Designing a minibinder against an N-acetyltransferase domain-containing protein from Eubacteriales

Target sequence: MTLLGKEHKDAIFELCQRLIEENARMSFTDIENIEHLEKWFNDTNVLLYGKLNEAGQLIAMVKATRGVGNKAHSCYLAAATHPDYRKESQASSLTNEVLDDLKNRGVLIARTYIYSWNHASIKTIEKCGFTLSGRVVMHEYDEITGDYIDDLIYYKRLV

Starting binder: SDDDSDDEYDRDGYGGKGSRRAYRNAFDIDEDDEEDRDALILYELYLRMYRFAKDGGSKEEYEELKAIAEKYEDKMDDHIKKLYKVFKKKAQ

Here is the predicted structure of the unmutated complex.
């Protein structure tokens, strides 16, 4: 596990570009140019964690956003595996190392969201010991399918 | 922060990109487990069919995705099945 900073910006941007290319429908696809990463690097509530291969490519990333004020005990996770490395089982190992570091920083609970149809990510988050705590029914209208998608709420207590 | 809210649920509103702050592209696949392999195949198929349904594509890409979809149709989540119907109509 590597704590990512400005020296990793090219590797982070390469991952984001690959996710944009496949239309991954997640917030890392909002990084349309490399300068957008400065907001993450300069935010004291955002921690970026990654696994790098020998070529210096970022093969998985977890973005942890800590709550503020009365929510500072909590943290949100966003995560992706590089499209070329999805079979290499890096995401749960990285996530478990991240949770351990967040616990050492005083985080008491981690939360995340997964689309109800995404059984691959559901299986992965459950392997990390997260528990289903709720469902946002008909959370998102999908124009392509005409369907209403539920969003699942997962949590893990770190203490 | 990179958004205008300090609440994990309320920060991004559920009418837009907010649900994208989630653990939905990260995978731990046991290649010896058929269900794990199939779940990843279906996820990647979903993304490719979605792009095809939205933006179109070549006849070659259509036939490739259709062959995969036919093999895995019995294992599709209901939402993925709805996308598959739209994908098939797009090629007609």
């Amino acid at each position: 596990m590597t704590l990512l900073g400005k020296e990793h910006k090219d590797a982070i941007f390469e991952l984001c570009q690959r996710l944009i290319e496949e239309n991954a429908r997640m917030s890392f696809t909002d990084i349309e140019n490399i300068e957008h990463l400065e907001k993450w690097f300069n935010d004291t509530n955002v921690l970026l964690y990654g696994k790098l291969n020998e070529a210096g490519q970022l093969i998985a990333m977890v973005k942890a956003t800590r709550g503020v004020g009365n929510k500072a005990h909590s943290c949100y996770l966003a995560a992706a595996t590089h499209p070329d490395y999805r079979k290499e089982s890096q995401a749960s190992s990285l996530t478990n190392e991240v949770l351990d570091d967040l616990k050492n920083r005083g985080v008491l609970i981690a939360r995340t969201y997964i689309y109800s149809w995404n059984h691959a990510s559901i299986k992965t988050i459950e392997k990390c010991g997260f528990t289903l705590s709720g469902r946002v029914v008909m959370h998102e209208y999908d124009e392509i399918t005409g369907d209403y998608i539920d969003d699942l709420i997962y949590y893990k207590r770190l203490v | 922060s990179d958004d205008d809210s300090d609440d994990e649920y309320d920060r991004d509103g559920y009418g837009g990109k907010g649900s994208r702050r989630a653990y939905r592209n990260a995978f731990d696949i046991d290649e010896d487990d058929e269900e794990d392999r199939d779940a990843l195949i279906l996820y990647e198929l979903y993304l490719r069919m979605y792009r095809f349904a939205k933006d179109g594509g070549s006849k070659e890409e259509y036939e490739e995705l259709k062959a995969i979809a036919e093999k895995y149709e019995d294992k599709m989540d209901d939402h993925i099945k709805k996308l598959y119907k739209v994908f098939k109509k797009k090629a007609q």

All structures and binding outcomes here are computed predictions, not measurements.

Step 1. The binder receives Tyr9→Pro, Lys17→Leu, Asp28→Glu and Tyr50→Val. Tyr9 rests against the target's Tyr113, Asp28 hydrogen-bonds to its Ser89 and Ser92, and Tyr50 to its Asp142. The short version: likely worse binding, so the start remains the working design. Leu17 reaches the target's Tyr113, but Pro9 loses contact, Glu28 drops the Ser89 bond, and Val50 cannot hydrogen-bond to Asp142. Any of these losses could contribute.

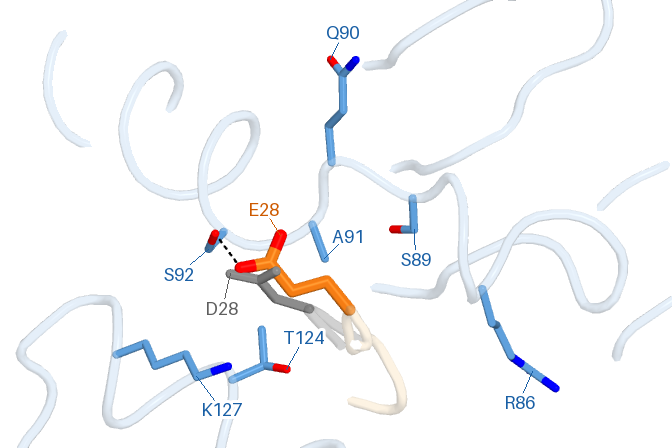
Asp28→Glu near Ser89, Ser92 and Thr124, with the old side chain gray, the new one orange and target residues blue. The close-ups each come from a single predicted structure, whose polar contacts are dashed; the text counts only contacts that most of the models share.

Step 2. The edits are Asp6→Asn, Asp7→Leu and Tyr14→Asp, at loop positions that only graze the target, and Tyr50→His, in helix 1 beside the target's Arg25, Asp142 and Ile144. The complex is predicted to form about as readily, and the edits are dropped. The loop residues lose contact, while His50 hydrogen-bonds to Arg25 and Asp142. One polar ring can apparently replace another here.

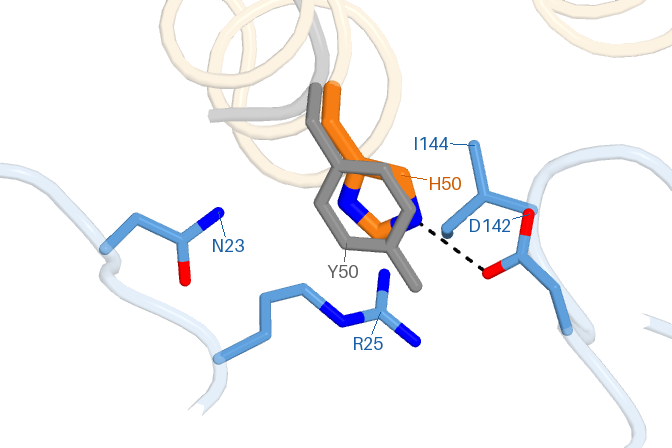
Tyr50→His beside the target's Arg25, Asp142 and Ile144.

Step 3. Next come Asn25→Asp and His79→Asp. Loop residue Asn25 pairs its backbone with the target's Thr81; His79, in helix 3, sits among the target's Trp117, Asp142 and Asp147, hydrogen-bonding to the last. Predicted affinity decreases sharply, and both are discarded. Asp25 keeps its contacts, but Asp79 abandons the acidic pair, retaining Trp117 and bonding to the target's Ser116. Repulsion between carboxylates is a plausible cause.

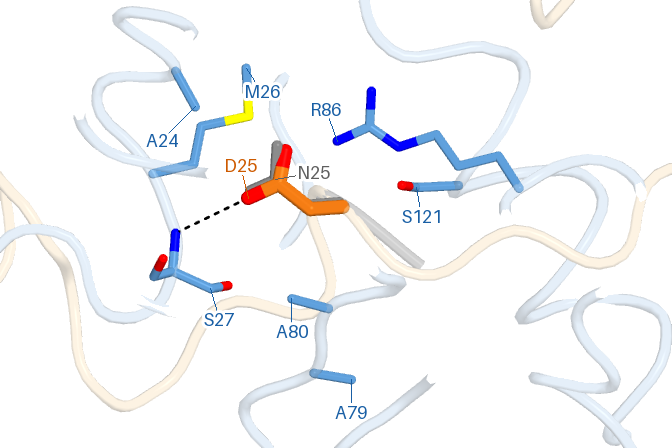
Asn25→Asp near the target's Met26, Ala79 and Ala80.

Step 4. The edits are Arg21→Gln, Arg24→Gln, Glu44→Leu and Tyr46→Phe. Arg24 and Glu44 form salt bridges with the target's Asp151 and Arg86, respectively, and Tyr46 hydrogen-bonds to its Arg25. The predicted verdict is no real change, so the working design stays. Those links disappear, but both glutamines hydrogen-bond to the target's Tyr115, perhaps compensating.

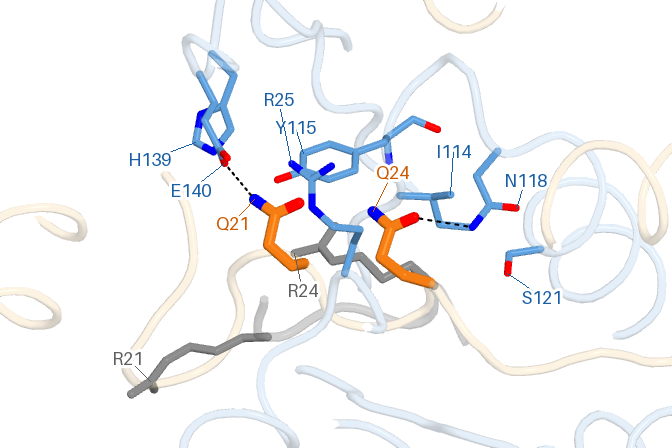
Arg24→Gln and Arg21→Gln near the target's Tyr115, Asn118 and Ser121.

Step 5. The binder receives Glu8→Asp, Tyr23→Trp, Asn25→Ile and Ile80→Val. Tyr23 fills a pocket lined by the target's Ala79, Thr95, Thr112, Thr124 and Ile125, while Ile80 touches its Trp117. In short, binding is likely unchanged, and nothing is kept. Trp23, possibly too bulky for the pocket, lies against the target's Ala78 and Tyr113 instead. Ile25's added contact with the target's Leu19 and Asp8's salt bridge to its Lys71 may offset that loss.

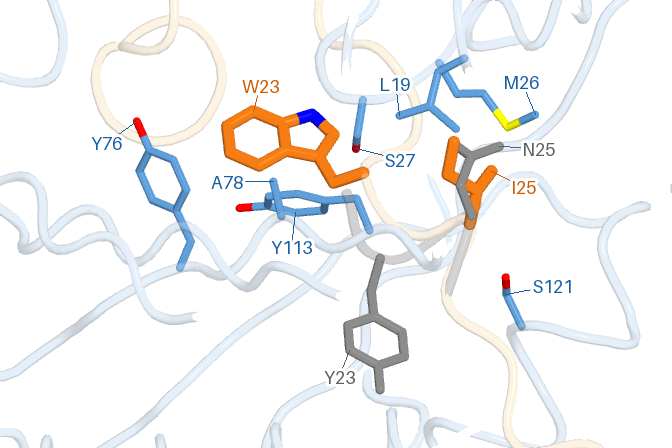
Tyr23→Trp and Asn25→Ile near the target's Leu19, Met26, Ala78 and Tyr113.

Step 6. The edits are Glu8→His, Glu35→Leu, Glu44→Pro and Tyr50→His. From helix 1, Glu35 and Glu44 form salt bridges with the target's Lys123 and Arg86. The modelled complex forms less readily, and the set is dropped. Both bridges vanish, while His50 bonds as in step 2. Since His50 and loss of the Arg86 bridge were each tolerated earlier, suspicion falls on Leu35 or on proline, which lacks the backbone NH a helix needs.

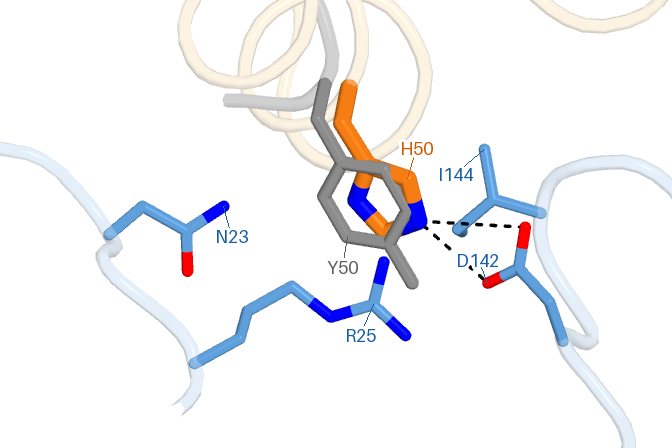
Tyr50→His with the target's Asn23, Arg25, Asp142 and Ile144.

Step 7. Now come Tyr14→Trp, Tyr43→Ala, Tyr50→Trp and Asp77→Gln. Tyr43 and Asp77 flank the target's Trp117, and Tyr50 bonds to its Asp142. Predicted affinity holds, and the working design stays. Ala43 gives up most of its contact, but Gln77 hydrogen-bonds to the target's Trp117 backbone and His119. Trp50 keeps the Asp142 bond, again suggesting that a ring with a hydrogen-bond donor suits this site.

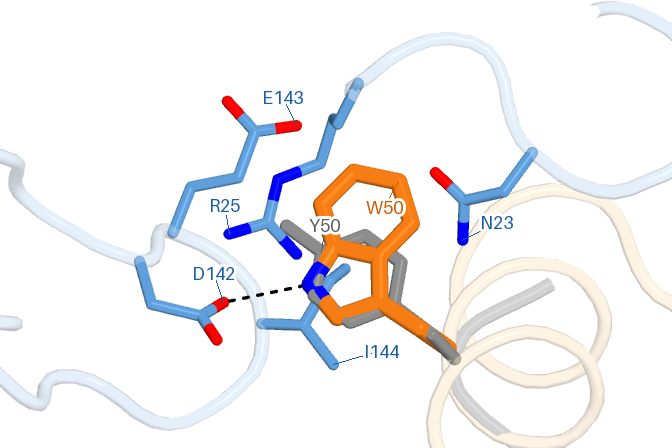
Tyr50→Trp beside the target's Arg25, Asp142 and Ile144.

Step 8. The edits are Asp2→Glu, Glu44→Asp, Tyr46→Val and Lys82→Asn. Glu44 pairs with the target's Arg86, Tyr46 touches its Arg25 and Trp117, and Lys82 forms a salt bridge with its Asp147. Binding is expected to stay about the same, and none is adopted. Asp44 loses contact, Val46 still meets Trp117, and Asn82 hydrogen-bonds to Asp147. These salt bridges seem dispensable.

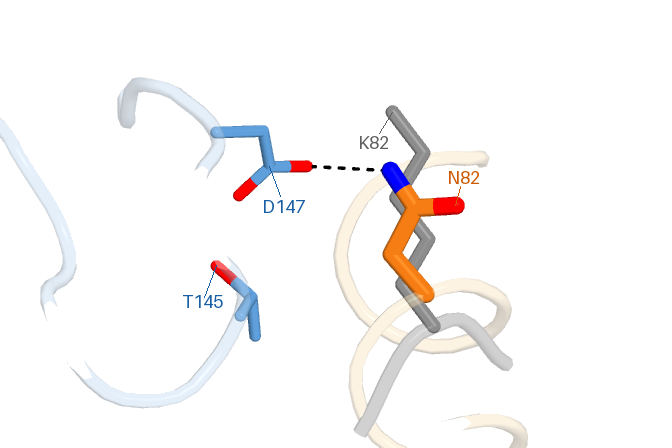
Lys82→Asn near the target's Thr145 and Asp147.

Step 9. The binder's loop receives Arg24→Phe and Phe27→Ser. Arg24 lies along the target's Tyr115 and pairs with its Asp151; Phe27 touches its Arg86, Ala120 and Ser121. The short version: likely better binding, and this becomes the working design. The pose shifts, with Phe24 entering the pocket Tyr23 held, against the target's Ala79, Thr112, Ile114, Thr124 and Ile125. Tyr23 moves toward the target's Met26 and Tyr115, and Ser27 keeps its backbone bond to the target's Thr81. Burying phenylalanine in this largely nonpolar pocket plausibly helps, though neither edit is tested alone.

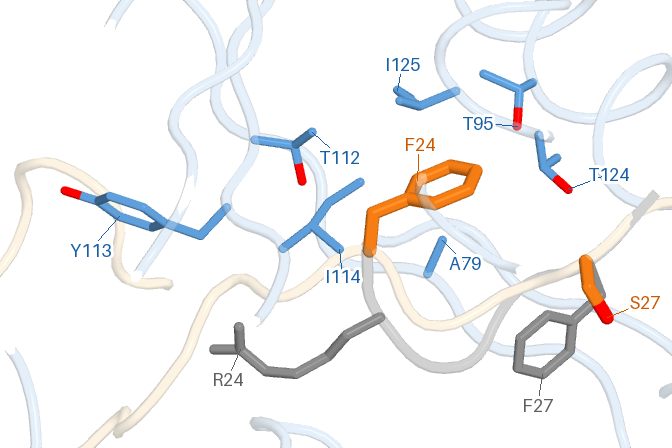
Arg24→Phe and Phe27→Ser, shown with the target's Ala79, Thr112, Ile114, Thr124 and Ile125.

Step 10. The edits are Asp12→Ile, Gly13→Arg, Arg21→Val and Tyr43→Arg. Asp12 forms a salt bridge with the target's Lys71, and Tyr43 lies against its Arg86, Trp117 and Asn118. The complex is predicted to form far less readily, so all are discarded. The Lys71 bridge goes, and Arg43 pairs with the target's Glu22 but comes close to Arg86. Alanine was tolerated at 43 in the earlier pose, so charge repulsion may matter more than the missing ring.

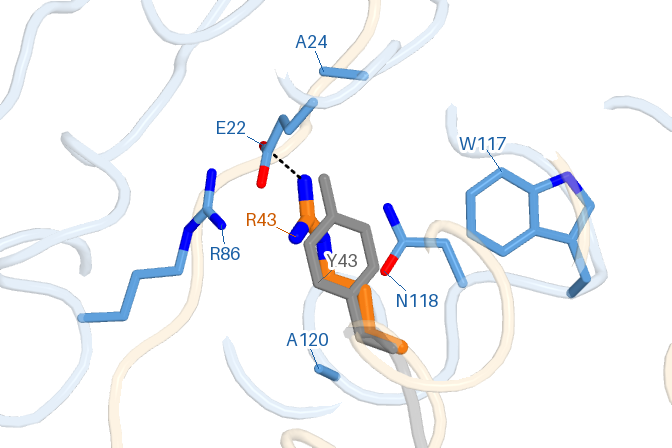
Tyr43→Arg among the target's Glu22, Arg86, Trp117 and Ala120.

Step 11. Next are Arg21→Lys, Ala22→Ser, Phe24→Asn and Tyr46→Met. Ala22 pairs its backbone with the target's Tyr113, Phe24 fills the pocket, and Tyr46 touches the target's Trp117. Predicted affinity decreases steeply, and the working design stays. The pose shifts: Asn24 hydrogen-bonds to the target's Tyr115 and Asn118, and Tyr23 returns to the pocket. A small polar amide probably cannot hold the loop where phenylalanine did.

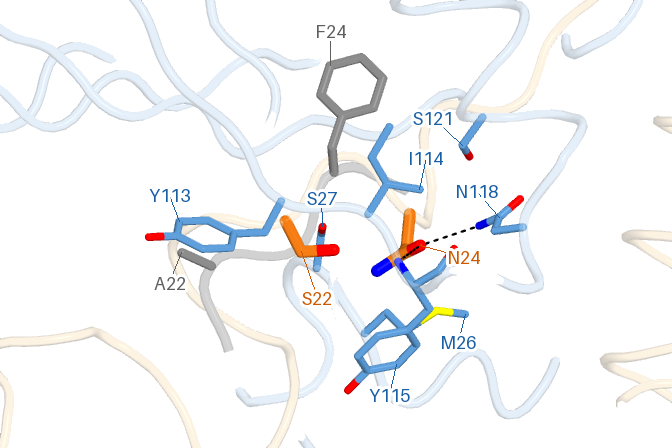
Phe24→Asn and Ala22→Ser near the target's Ser27, Tyr115 and Asn118, with the old binder laid onto the new pose.

Step 12. The edits are Gly13→Gln and Asn25→Asp. Gly13 grazes the target's Tyr113, while Asn25 bonds to its Ala79 backbone and Asn118. The predicted verdict is essentially no change, and neither is kept. Asp25 preserves these bonds. Its tolerance here points toward His79→Asp as the trouble in step 3, although the pose has since changed.

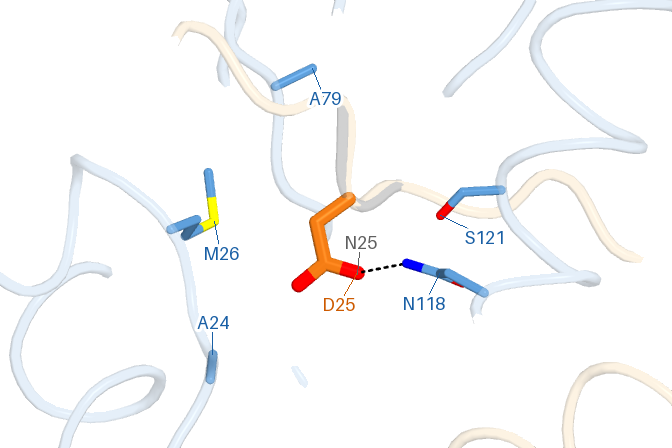
Asn25→Asp near the target's Met26, Ala79 and Asn118.

Step 13. The binder receives Arg11→Asn, Leu47→Tyr, Asp77→Tyr and Ile80→Gln. Arg11 pairs with the target's Asp43 and Leu47 touches its Glu22; Asp77 and Ile80 meet its Trp117, with Asp77 also bonding to its His119. In short, binding is likely much worse, and the set is dropped. Tyr47 spreads over more of the target, but the Asp43 and His119 links disappear and both 77 and 80 draw back from Trp117. Loosening the grip around that tryptophan may be the cost.

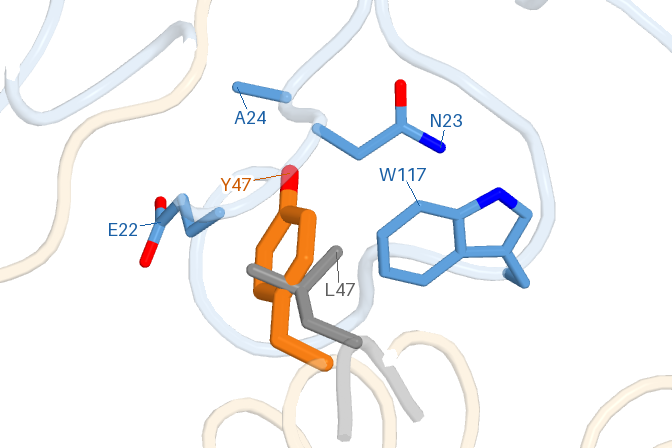
Leu47→Tyr beside the target's Glu22, Asn23, Ala24 and Trp117.

Step 14. The edits are Asp12→Arg, Phe24→Lys, Ala39→Leu and Tyr43→Glu. Asp12 pairs with the target's Lys71, Phe24 occupies the pocket, and Ala39 and Tyr43 touch the target's Ala120 and Trp117, respectively. The modelled complex forms far less readily, so the working design stays. The pose shifts and Lys24 lies outside the pocket, by the target's Met26, presumably because burying a charge is costly. Lost contacts with Lys71 and Trp117 may add to the damage.

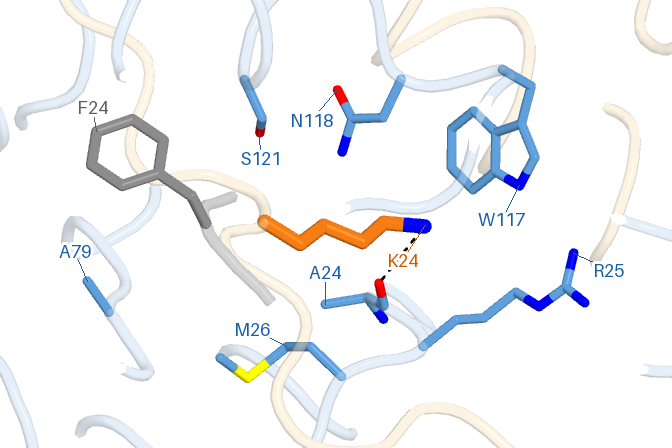
Phe24→Lys near the target's Ala24, Met26 and Ala79, with the old binder laid onto the new pose.

Step 15. Now come Tyr23→Lys, Ser27→Ile, Tyr46→His and Leu47→Asn. Tyr23 hydrogen-bonds to the target's Asp151, while Ser27, Tyr46 and Leu47 touch its Ala120, Trp117 and Glu22, respectively. Predicted affinity increases, and all are carried into the working design. Lys23 forms a salt bridge with Asp151 while lying along the target's Met26, Tyr113 and Tyr115, a setting suited to a long chain with a charged tip. Ile27 adds contact with the target's Arg86 and Ser121, His46 stays on Trp117, and Asn47 bonds through its backbone to the target's Asn23. The credit cannot be divided.

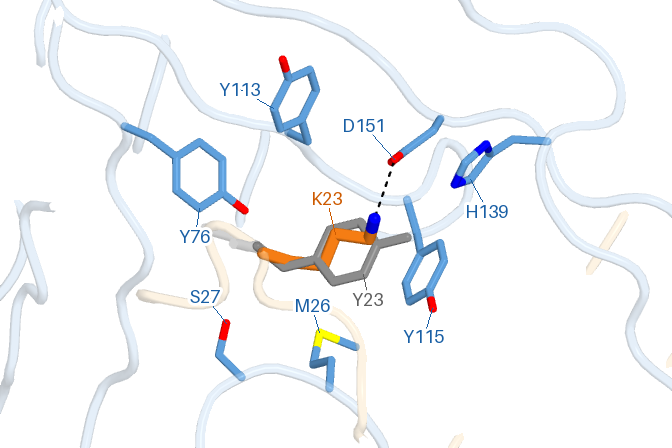
Tyr23→Lys among the target's Met26, Tyr113, Tyr115 and Asp151.

Step 16. The edits are Arg21→Tyr, Leu40→Gln, His46→Phe and Lys82→Gln. The old residues meet the target's Ser27, Arg86, Trp117 and Asp147, respectively. Binding is expected to be about the same, and none is adopted. Each replacement keeps that partner, although Gln82 forgoes the salt bridge. Position 21 holds Ser27 through its backbone, which may explain why this swap passes.

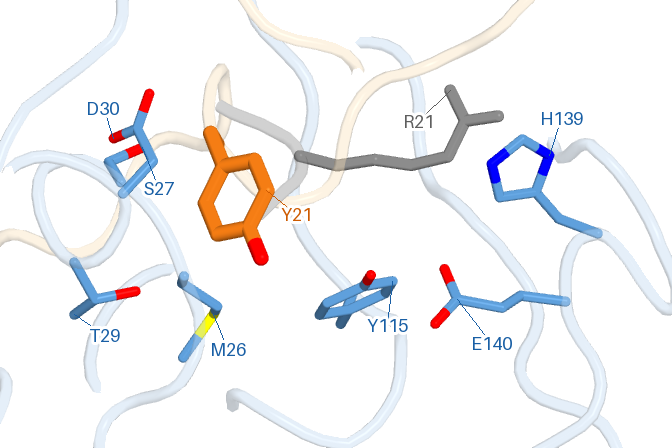
Arg21→Tyr near the target's Ser27 and Asp30.

Step 17. The binder receives Lys23→Tyr, Phe24→Arg, His46→Tyr and Asn47→Leu, all starting residues. Lys23 pairs with the target's Asp151, Phe24 fills the pocket, and His46 and Asn47 touch the target's Trp117 and Asn23. The short version: likely worse binding, so the working design stays. The pose shifts, Tyr23 retakes the pocket and Arg24 takes over Asp151, while the binder's Asn25 loses its bonds to the target's Ala79, Asn118 and Ser121. Both arrangements supply a ring and a positive charge, so their order along the loop probably matters.

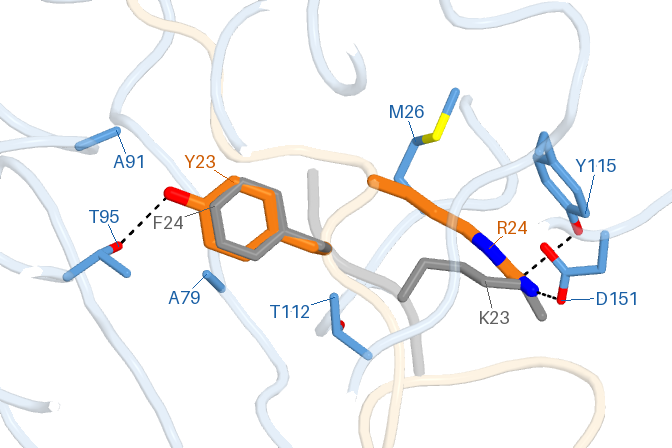
Lys23→Tyr and Phe24→Arg near the target's Ala79, Thr95, Tyr115 and Asp151.

The best design overall comes from step 15, differing from the start by Tyr23→Lys, Arg24→Phe, Phe27→Ile, Tyr46→His and Leu47→Asn. It is predicted to bind far better than the start, with a confidently modelled interface.

Final binder: SDDDSDDEYDRDGYGGKGSRRAKFNAIDIDEDDEEDRDALILYELHNRMYRFAKDGGSKEEYEELKAIAEKYEDKMDDHIKKLYKVFKKKAQ

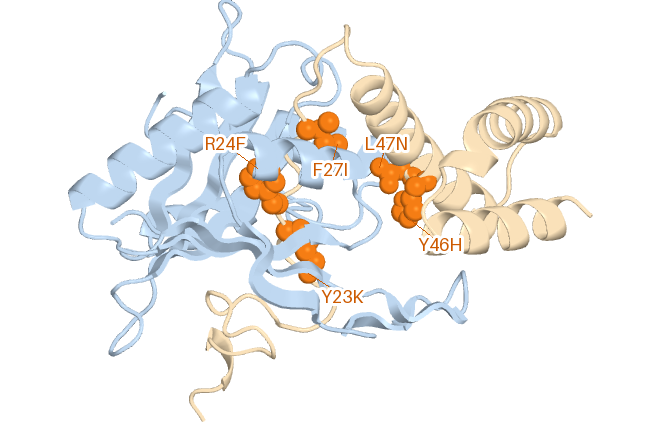
The whole final complex, with the target pale blue, the binder pale orange and side chains that differ from the start as orange spheres.

The predictions favor a binder anchored by loop residues 23 to 28, with backbone bonds to the target's Ala79, Thr81 and Tyr113. They favor phenylalanine at binder position 24, in the pocket by the target's Ile114 and Ile125; lysine at 23, reaching its Asp151; isoleucine at 27, against its Ala120; and aspartate at 28, by its Ser92.

Beyond the loop, they favor acidic residues at binder positions 35 and 36 facing the target's Lys123, a hydrogen-bonding ring at 50 for its Asp142, and His79 with its neighbors 77 and 80 around its Trp117. Binder positions 46 and 82 appear permissive.

The changes to avoid, each inferred from combined edits, are polar or charged residues at binder position 24, an acid at 79, a charge at 43, valine at 50 and proline within helix 1.